Designing a nanobody against the toxin RelE

How can a binder cover exposed hydrophobic side chains while satisfying the charged groups around them? That is the problem at this site on RelE, an addiction module toxin from Bacteroidota, where nonpolar patches on helices and strands lie among acidic and basic residues.

Target sequence: MKKDETYREIIFTEEFEQFLNQLDNKIKNKYDDAIVLLRGTYVLNTKFVKKIVGVDQLYELRISIGYNEYRSIIFSIDHDNIIQATKLILLNGFLKKGTKDYRKEIKNAINILKRL

Starting nanobody: QVQLVESGGGVVQPGRSLRLSCAASGFSFKLISMGWYRQAPGKQRELVASISSSGGSTNYADSVKGRFTISRDNSKNTMYLQMNSLKPEDTAVYYCAKIRSTLRGRDVPYWGQGTQVTVSS

Structure prediction before any mutation:
């Protein structure tokens, strides 16, 4: 395919871009590298990208730096199985602080998706 | 804050060359497709060239194919437009553009201030 050198096109929401651009450089660099891998690596392991149970086509991008765990919610536009997907949306990003905060951020991501 | 700063414009004779630069900041440049657009007086802004985030895919307007080359250096957060064999019809303000993928295709959420290119005898 001559369209580009990746397996997946990734759409960034304004919410995700704001999150990414506010990160300190160490975290931002790891996020940038993770996004490059998400675009260009066909097989994605569950330590990197994990399906969110209970919501079709929704996945979490998982980035750990030291003891801090960052998450971004991904919607797979064209396939239920993210490995086969060619078009994804990165909806938001957050530092995971606990289960209640995590559930809140999943709801926030779903609301962002509904407004697109 | 997103900033796109064009440089390298000027007044040149037909047949000569110019190289435009766009210095980018305030976003993850290496993740983002970029483009050069131009607007001549009384005309609509038109795409001149675009380049994928990796630099591996480029597109050109028919009117500039074979004469203009878009490139990028992700280590310097800079995009370039090499403009050879310039014609009076290339006279325009040239804009650096951040290109965003959307559900409906692509749009340009942010433009630079522009740099004037004038090709005259």
């Amino acid at each position: 395919m001559k369209k580009d050198e990746t397996y997946r096109e990734i759409i960034f929401t304004e919410e995700f871009e704001q999150f990414l651009n506010q990160l300190d450089n160490k975290i931002k660099n790891k996020y940038d590298d993770a996004i490059v891998l998400l675009r260009g690596t066909y097989v994605l392991n569950t330590k990197f990208v994990k399906k969110i149970v209970g919501v079709d086509q929704l996945y979490e991008l998982r980035i750990s730096i030291g003891y801090n765990e960052y998450r971004s919610i991904i919607f797979s536009i064209d396939h239920d199985n993210i490995i086969q997907a060619t078009k994804l949306i990165l909806l938001n990003g957050f530092l995971k602080k606990g289960t209640k905060d995590y559930r809140k951020e999943i709801k926030n991501a779903i609301n962002i998706l509904k407004r697109l | 804050q997103v900033q796109l700063v064009e440089s390298g414009g000027g007044v040149v004779q037909p047949g000569r060359s110019l190289r435009l630069s766009c210095a980018a900041s305030g976003f993850s440049f290496k993740l983002i497709s970029m483009g050069w657009y131009r607007q001549a007086p009384g005309k609509q802004r038109e795409l001149v060239a675009s380049i994928s985030s990796s630099g591996g895919s480029t597109n050109y307007a028919d009117s500039v194919k074979g004469r203009f080359t878009i490139s990028r250096d992700n280590s310097k957060n800079t995009m370039y437009l090499q403009m050879n064999s310039l014609k009076p019809e290339d006279t325009a303000v040239y804009y650096c553009a951040k290109i965003r993928s959307t559900l409906r295709g692509r749009d340009v959420p942010y433009w630079g201030q522009g740099t004037q290119v004038t090709v005259s005898s």

All structures here are computed, and every binding outcome is a prediction from a modeled interface, not a measurement. Numbering runs sequentially along each chain rather than following an antibody scheme. The nanobody's binding loops are CDR1, CDR2 and CDR3, and each round modifies the best design so far and is compared with it.

1. What is the expected binding outcome of Lys98Tyr + Leu103Tyr? Result: Probably greatly diminished binding. These CDR3 substitutions remove a salt bridge to target Glu17 and replace a leucine resting against target Ile11 and Leu116. No reliable binding arrangement emerges, and the two effects cannot be separated.

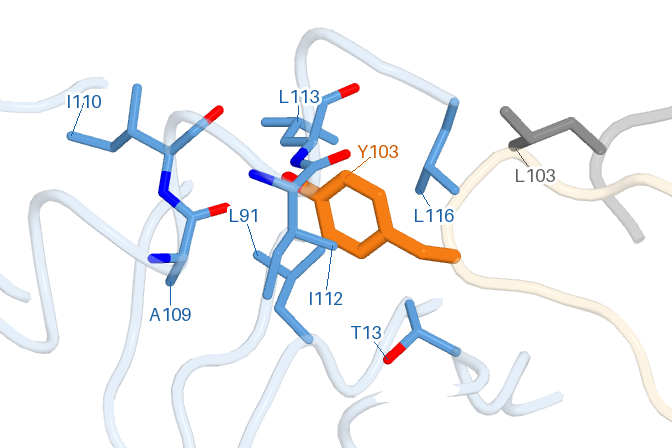
Leu103Tyr is overlaid on the earlier pose near target Leu113 and Leu116, with the old side chain gray, the new one orange and target residues blue. Dashes in these pictures mark polar contacts in a single prediction; the description keeps to bonds found in a majority of the models.

2. Does Pro109Asp hurt or help binding? Result: It is predicted to hurt badly. This CDR3 proline has no lasting target contact, so lost contacts do not explain why the variant cannot be placed confidently. A change in loop shape or the added negative charge may be responsible.

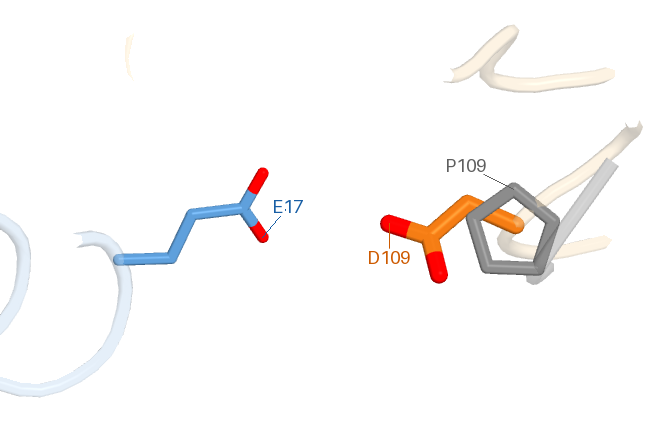
Pro109Asp is overlaid on the earlier pose near target Glu17.

3. Ile32Tyr would impair recognition of the target. True? Result: Not true; predicted recognition improves. In CDR1, tyrosine keeps isoleucine's packing against target Phe12 and adds a hydrogen bond to target Glu17. A ring tipped with a hydroxyl seems to suit this border between nonpolar and charged surface. The substitution is carried forward.

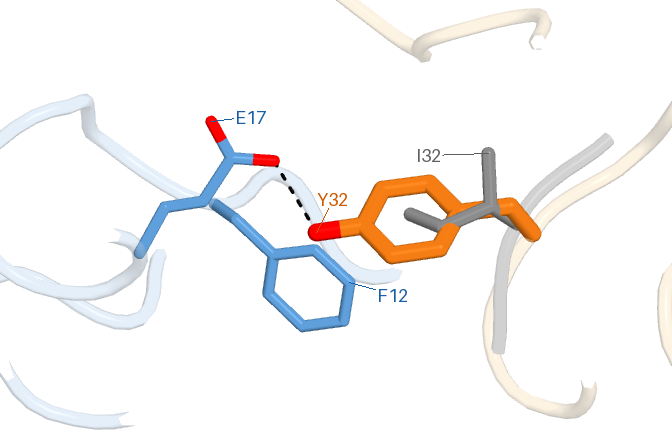
Ile32Tyr is shown with target Phe12 and Glu17.

4. Does Ser54Asp + Thr58Leu give the target a stronger partner than the best design so far? Result: No, a roughly equivalent one is predicted. In CDR2, position 54 trades a hydrogen bond to target Asp4 for a negative charge near target Glu5, apparently at little cost. Neither residue at 58 makes steady contact, and the pair is not kept.

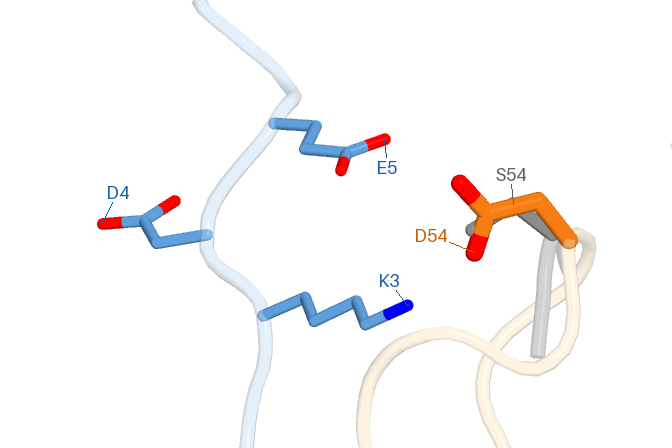
Ser54Asp is shown with target Lys3, Asp4 and Glu5.

5. What is the expected binding outcome of Tyr32His + Ser54Asn? Result: Probably little change. Histidine still lies against target Phe12 but lacks the bond to target Glu17, while asparagine preserves the hydrogen bond to target Asp4. Binder Ser28 gains a bond to target Lys28, which may compensate. Neither substitution is adopted here.

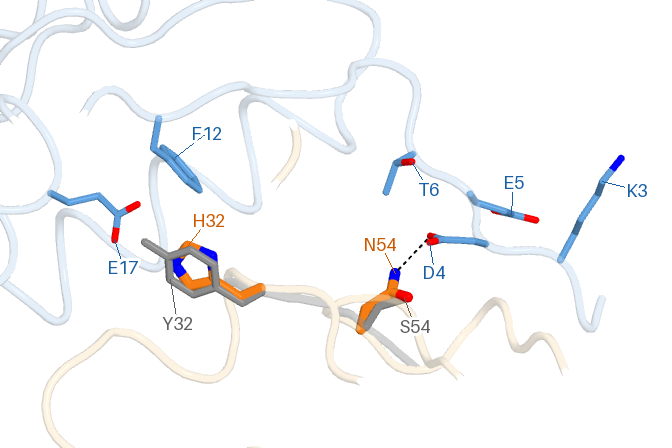
Tyr32His + Ser54Asn is shown with target Asp4, Phe12 and Glu17.

6. Does Ser28Asn hurt or help binding? Result: It hurts predicted binding severely. The CDR1 serine hydrogen-bonds to target Asp32, whereas the variant has no dependable modeled position. Asparagine is also polar, but its longer amide may not fit the geometry available to a small hydroxyl.

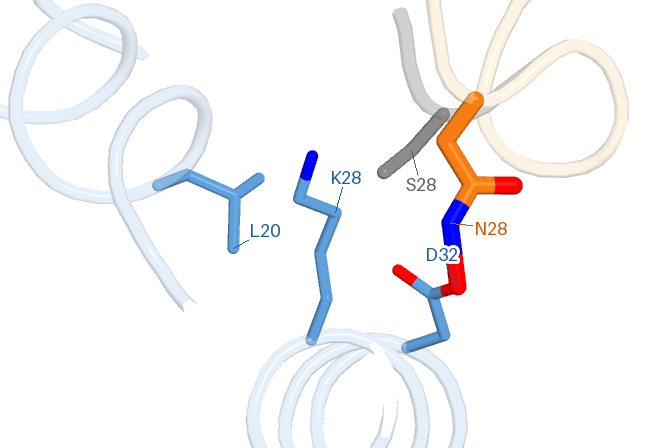
Ser28Asn is shown with target Leu20, Lys28 and Asp32.

7. Thr58Leu alone would impair recognition. True? Result: Not true; predicted recognition stays about steady. Neither side chain engages the target consistently, so the added hydrophobic surface probably finds nothing to cover. A salt bridge appears between binder Arg100 and target Glu17 without a clear benefit, and Thr58 stays.

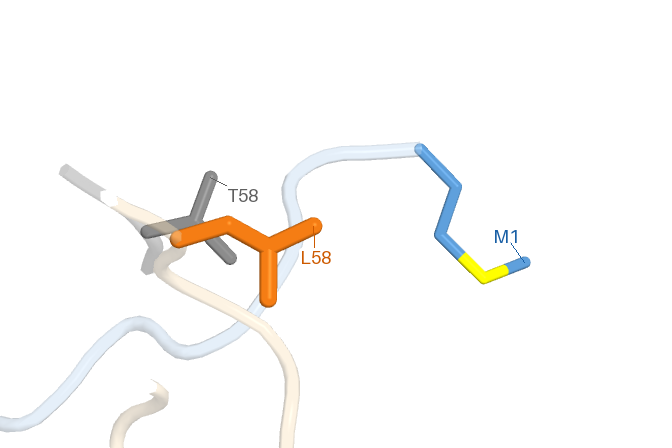
Thr58Leu is shown with target Met1.

8. Does Ser52Asn give the target a stronger partner? Result: No, a comparable one is expected. The hydrogen bonds from binder Ser52 and Ser54 to target Asp4 both disappear, suggesting that this edge of CDR2 contributes little. Ser52 is retained.

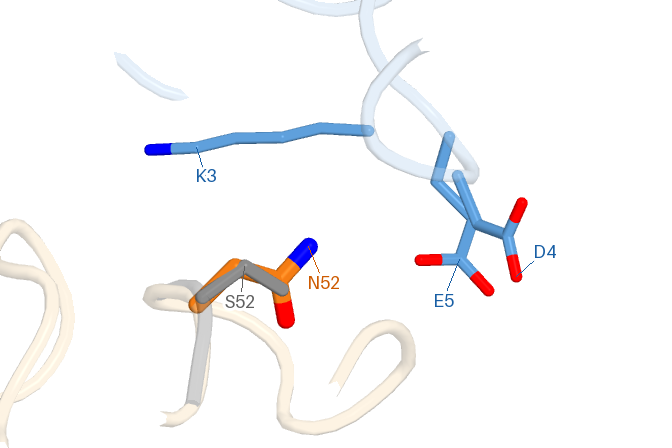
Ser52Asn is shown with target Lys3, Asp4 and Glu5.

9. What is the expected binding outcome of Ser54Pro? Result: Probably unchanged binding. Proline cannot donate serine's hydrogen bond to target Asp4 and only grazes that residue and target Thr6. The bond again looks dispensable, but proline offers no advantage and is set aside.

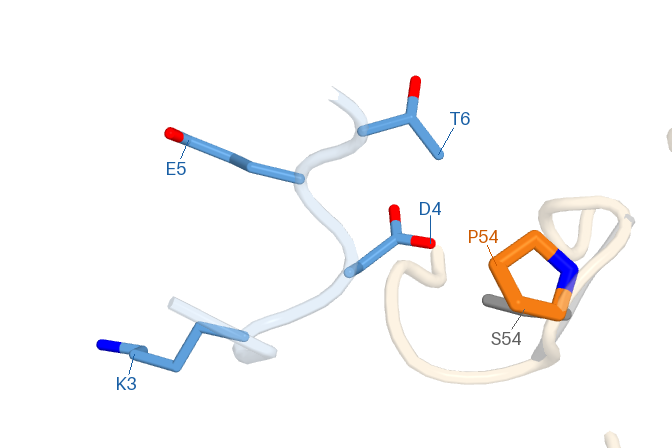
Ser54Pro is shown with target Asp4, Glu5 and Thr6.

10. Does Ser28Arg + Leu103Phe hurt or help binding? Result: It is predicted to hurt. On the target, arginine forms a salt bridge with Asp32, hydrogen-bonds to Asn29 and lies against Leu20 and Lys28, bringing two positive charges together. Binder Lys30 loses its salt bridge to target Asp33, and position 103 shifts its packing from target Ile11 to Ile77. Either substitution could be responsible, and new contacts evidently need not repay those they displace.

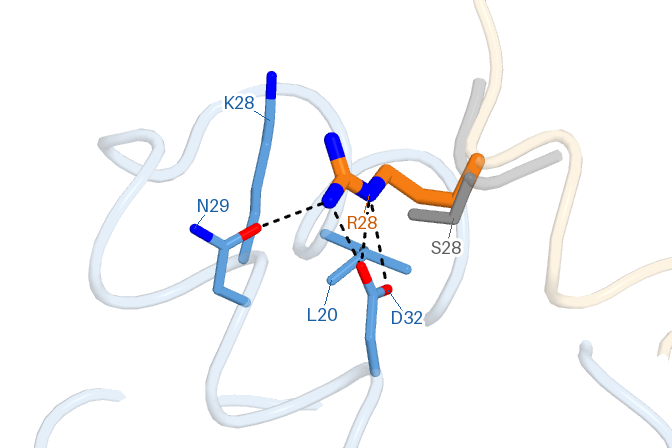
Ser28Arg is shown with target Leu20, Lys28, Asn29 and Asp32.

11. Leu31Phe + Arg100Tyr would impair recognition. True? Result: True, predicted recognition is greatly impaired. Leu31 in CDR1 nestles among target Phe12, Asp32 and Ile35, with a backbone hydrogen bond to target Arg39, while Arg100 in CDR3 only brushes target Glu14 and Glu17. The variant yields no trustworthy complex. Crowding at 31 is plausible, as is a cost from losing positive charge at 100.

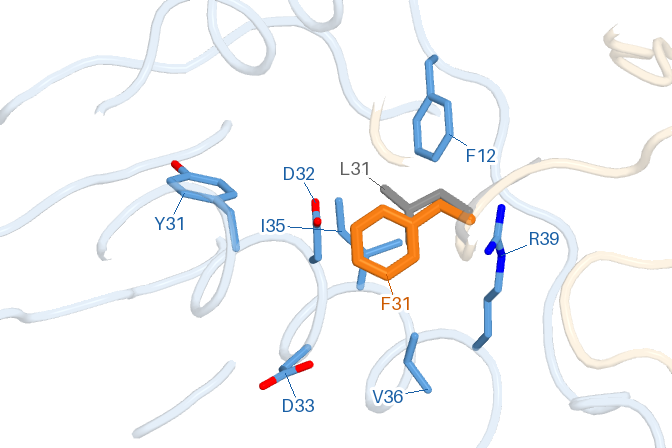
Leu31Phe is overlaid on the earlier pose near target Phe12, Asp32, Ile35 and Arg39.

12. Does Leu31Phe + Thr102Arg give the target a stronger partner? Result: No, a far weaker one is predicted. The well-packed leucine is now replaced along with a CDR3 threonine that skims target Ile11, and again the binder's placement is uncertain. The shared phenylalanine is the natural suspect, although it is never tested alone.

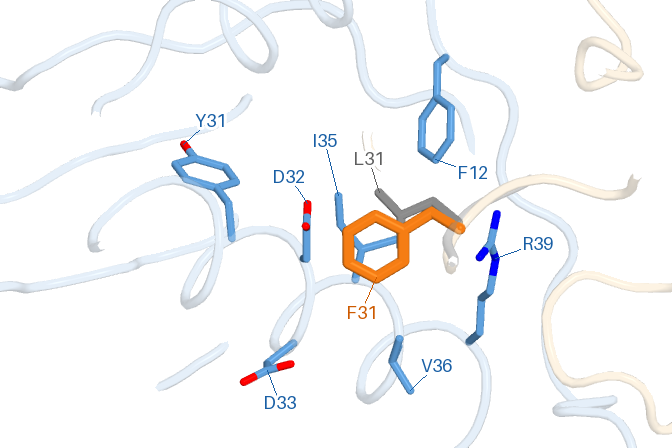
Leu31Phe is overlaid on the earlier pose near target Phe12, Ile35 and Val36.

13. What is the expected binding outcome of Leu103Gly? Result: Probably sharply diminished binding. Glycine removes the side chain covering target Ile11, and no convincing bound arrangement remains. This single substitution shows that position 103 matters, perhaps through both hydrophobic packing and restraint of the loop.

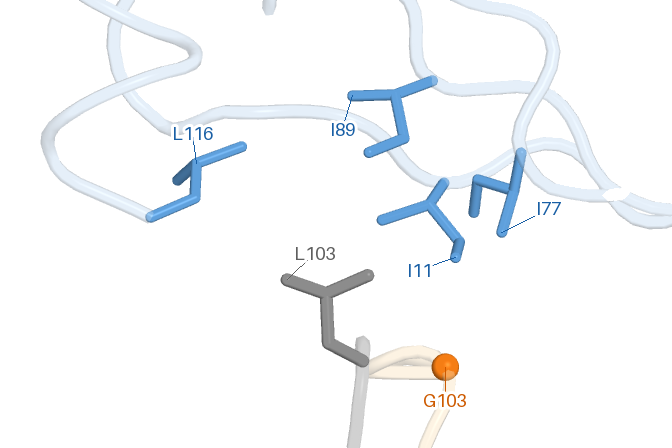
Leu103Gly is shown with target Ile11, Ile77, Ile89 and Leu116.

14. Does Ser54Asn + Arg100Lys hurt or help binding? Result: It is predicted to help. Where arginine makes only glancing contact, lysine lies along target Glu17, forms a salt bridge with it and hydrogen-bonds to the backbone of target Phe12. Asn54 gives up serine's hydrogen bond and just brushes target Asp4 and Thr6, while binder Ser28 gains a bond to target Lys28. The contacts suggest that lysine's compact charged tip fits well, but no variant isolates it. Both substitutions are carried forward.

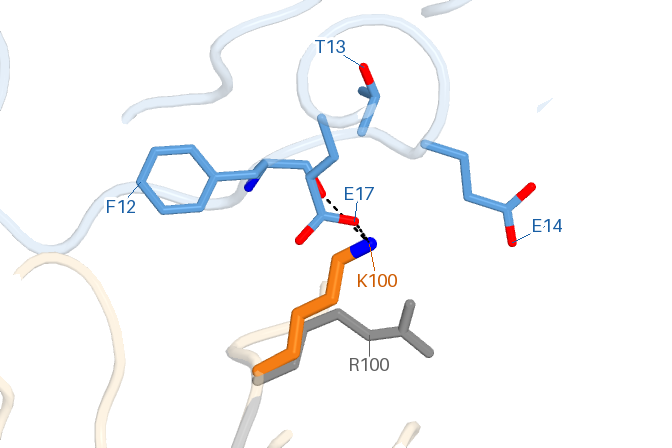
Arg100Lys is shown with target Phe12, Glu14 and Glu17.

15. Ser53Phe + Asn54Asp would impair recognition. True? Result: True, predicted recognition is impaired. Position 53 in CDR2 exchanges its hydrogen bond to target Arg39 for packing, Asp54 approaches the like charge of target Glu5, and binder Ser28 loses its bond to target Lys28. Aspartate is tolerated in round 4, which points tentatively to the phenylalanine.

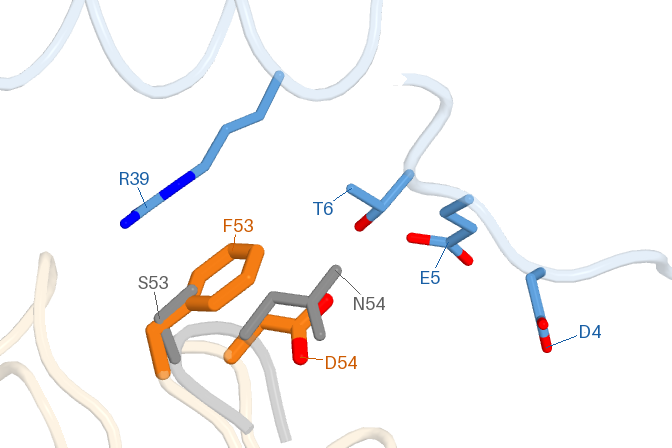
Ser53Phe + Asn54Asp is shown with target Asp4, Glu5 and Arg39.

16. Does Phe27His give the target a stronger partner than the best design so far? Result: No, a weaker one is expected. The CDR1 phenylalanine lightly touches target Asn21 and Lys28, whereas histidine hydrogen-bonds to target Asn25 and rests against it and Lys28. Binder Ser28, however, loses its bond to that lysine. Phenylalanine may help shape the loop, though the contacts do not settle this.

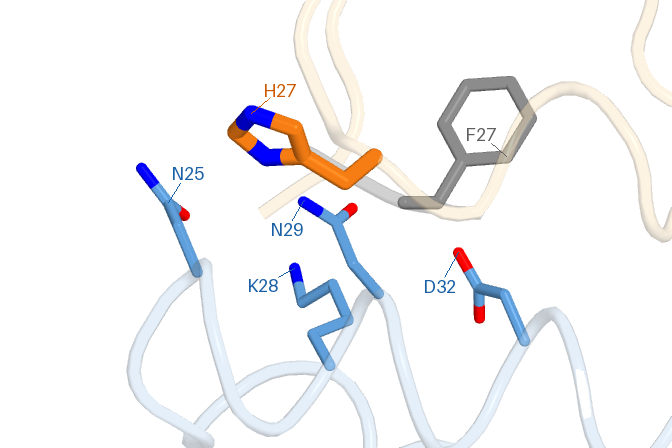
Phe27His is shown with target Asn25 and Lys28, with the old binder overlaid on the new pose.

The best design overall comes from round 14 and carries Ile32Tyr + Ser54Asn + Arg100Lys. Its interface is modeled with confidence, and its predicted binding is far better than that of the starting nanobody.

Final sequence: QVQLVESGGGVVQPGRSLRLSCAASGFSFKLYSMGWYRQAPGKQRELVASISSNGGSTNYADSVKGRFTISRDNSKNTMYLQMNSLKPEDTAVYYCAKIKSTLRGRDVPYWGQGTQVTVSS

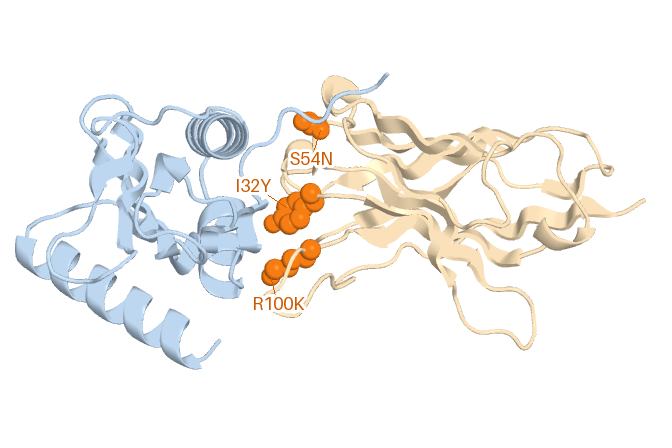
The final complex shows the target in pale blue and the binder in pale orange, with side chains that differ from the start as orange spheres.

The predictions favor an interface carried by CDR1 and CDR3. Its hydrophobic anchors are leucine at 31, against target Phe12 and Ile35, and leucine at 103, against target Ile11 and Leu116. Position 32 suits a polar aromatic ring, with tyrosine reaching both target Phe12 and Glu17, and lysines at 98 and 100 pair with that same glutamate. Binder Lys30 pairs with target Asp33, while small serines at 28, 53 and 101 hydrogen-bond to target Asp32, Arg39 and Glu9, respectively.

Binder positions 52, 54 and 58 appear tolerant. The predictions disfavor glycine at 103, asparagine at 28, histidine at 27 and aspartate at 109. With less certainty, because the substitutions come in pairs, they also disfavor arginine at 28 and bulky aromatic rings at 31, 53, 98 and 103.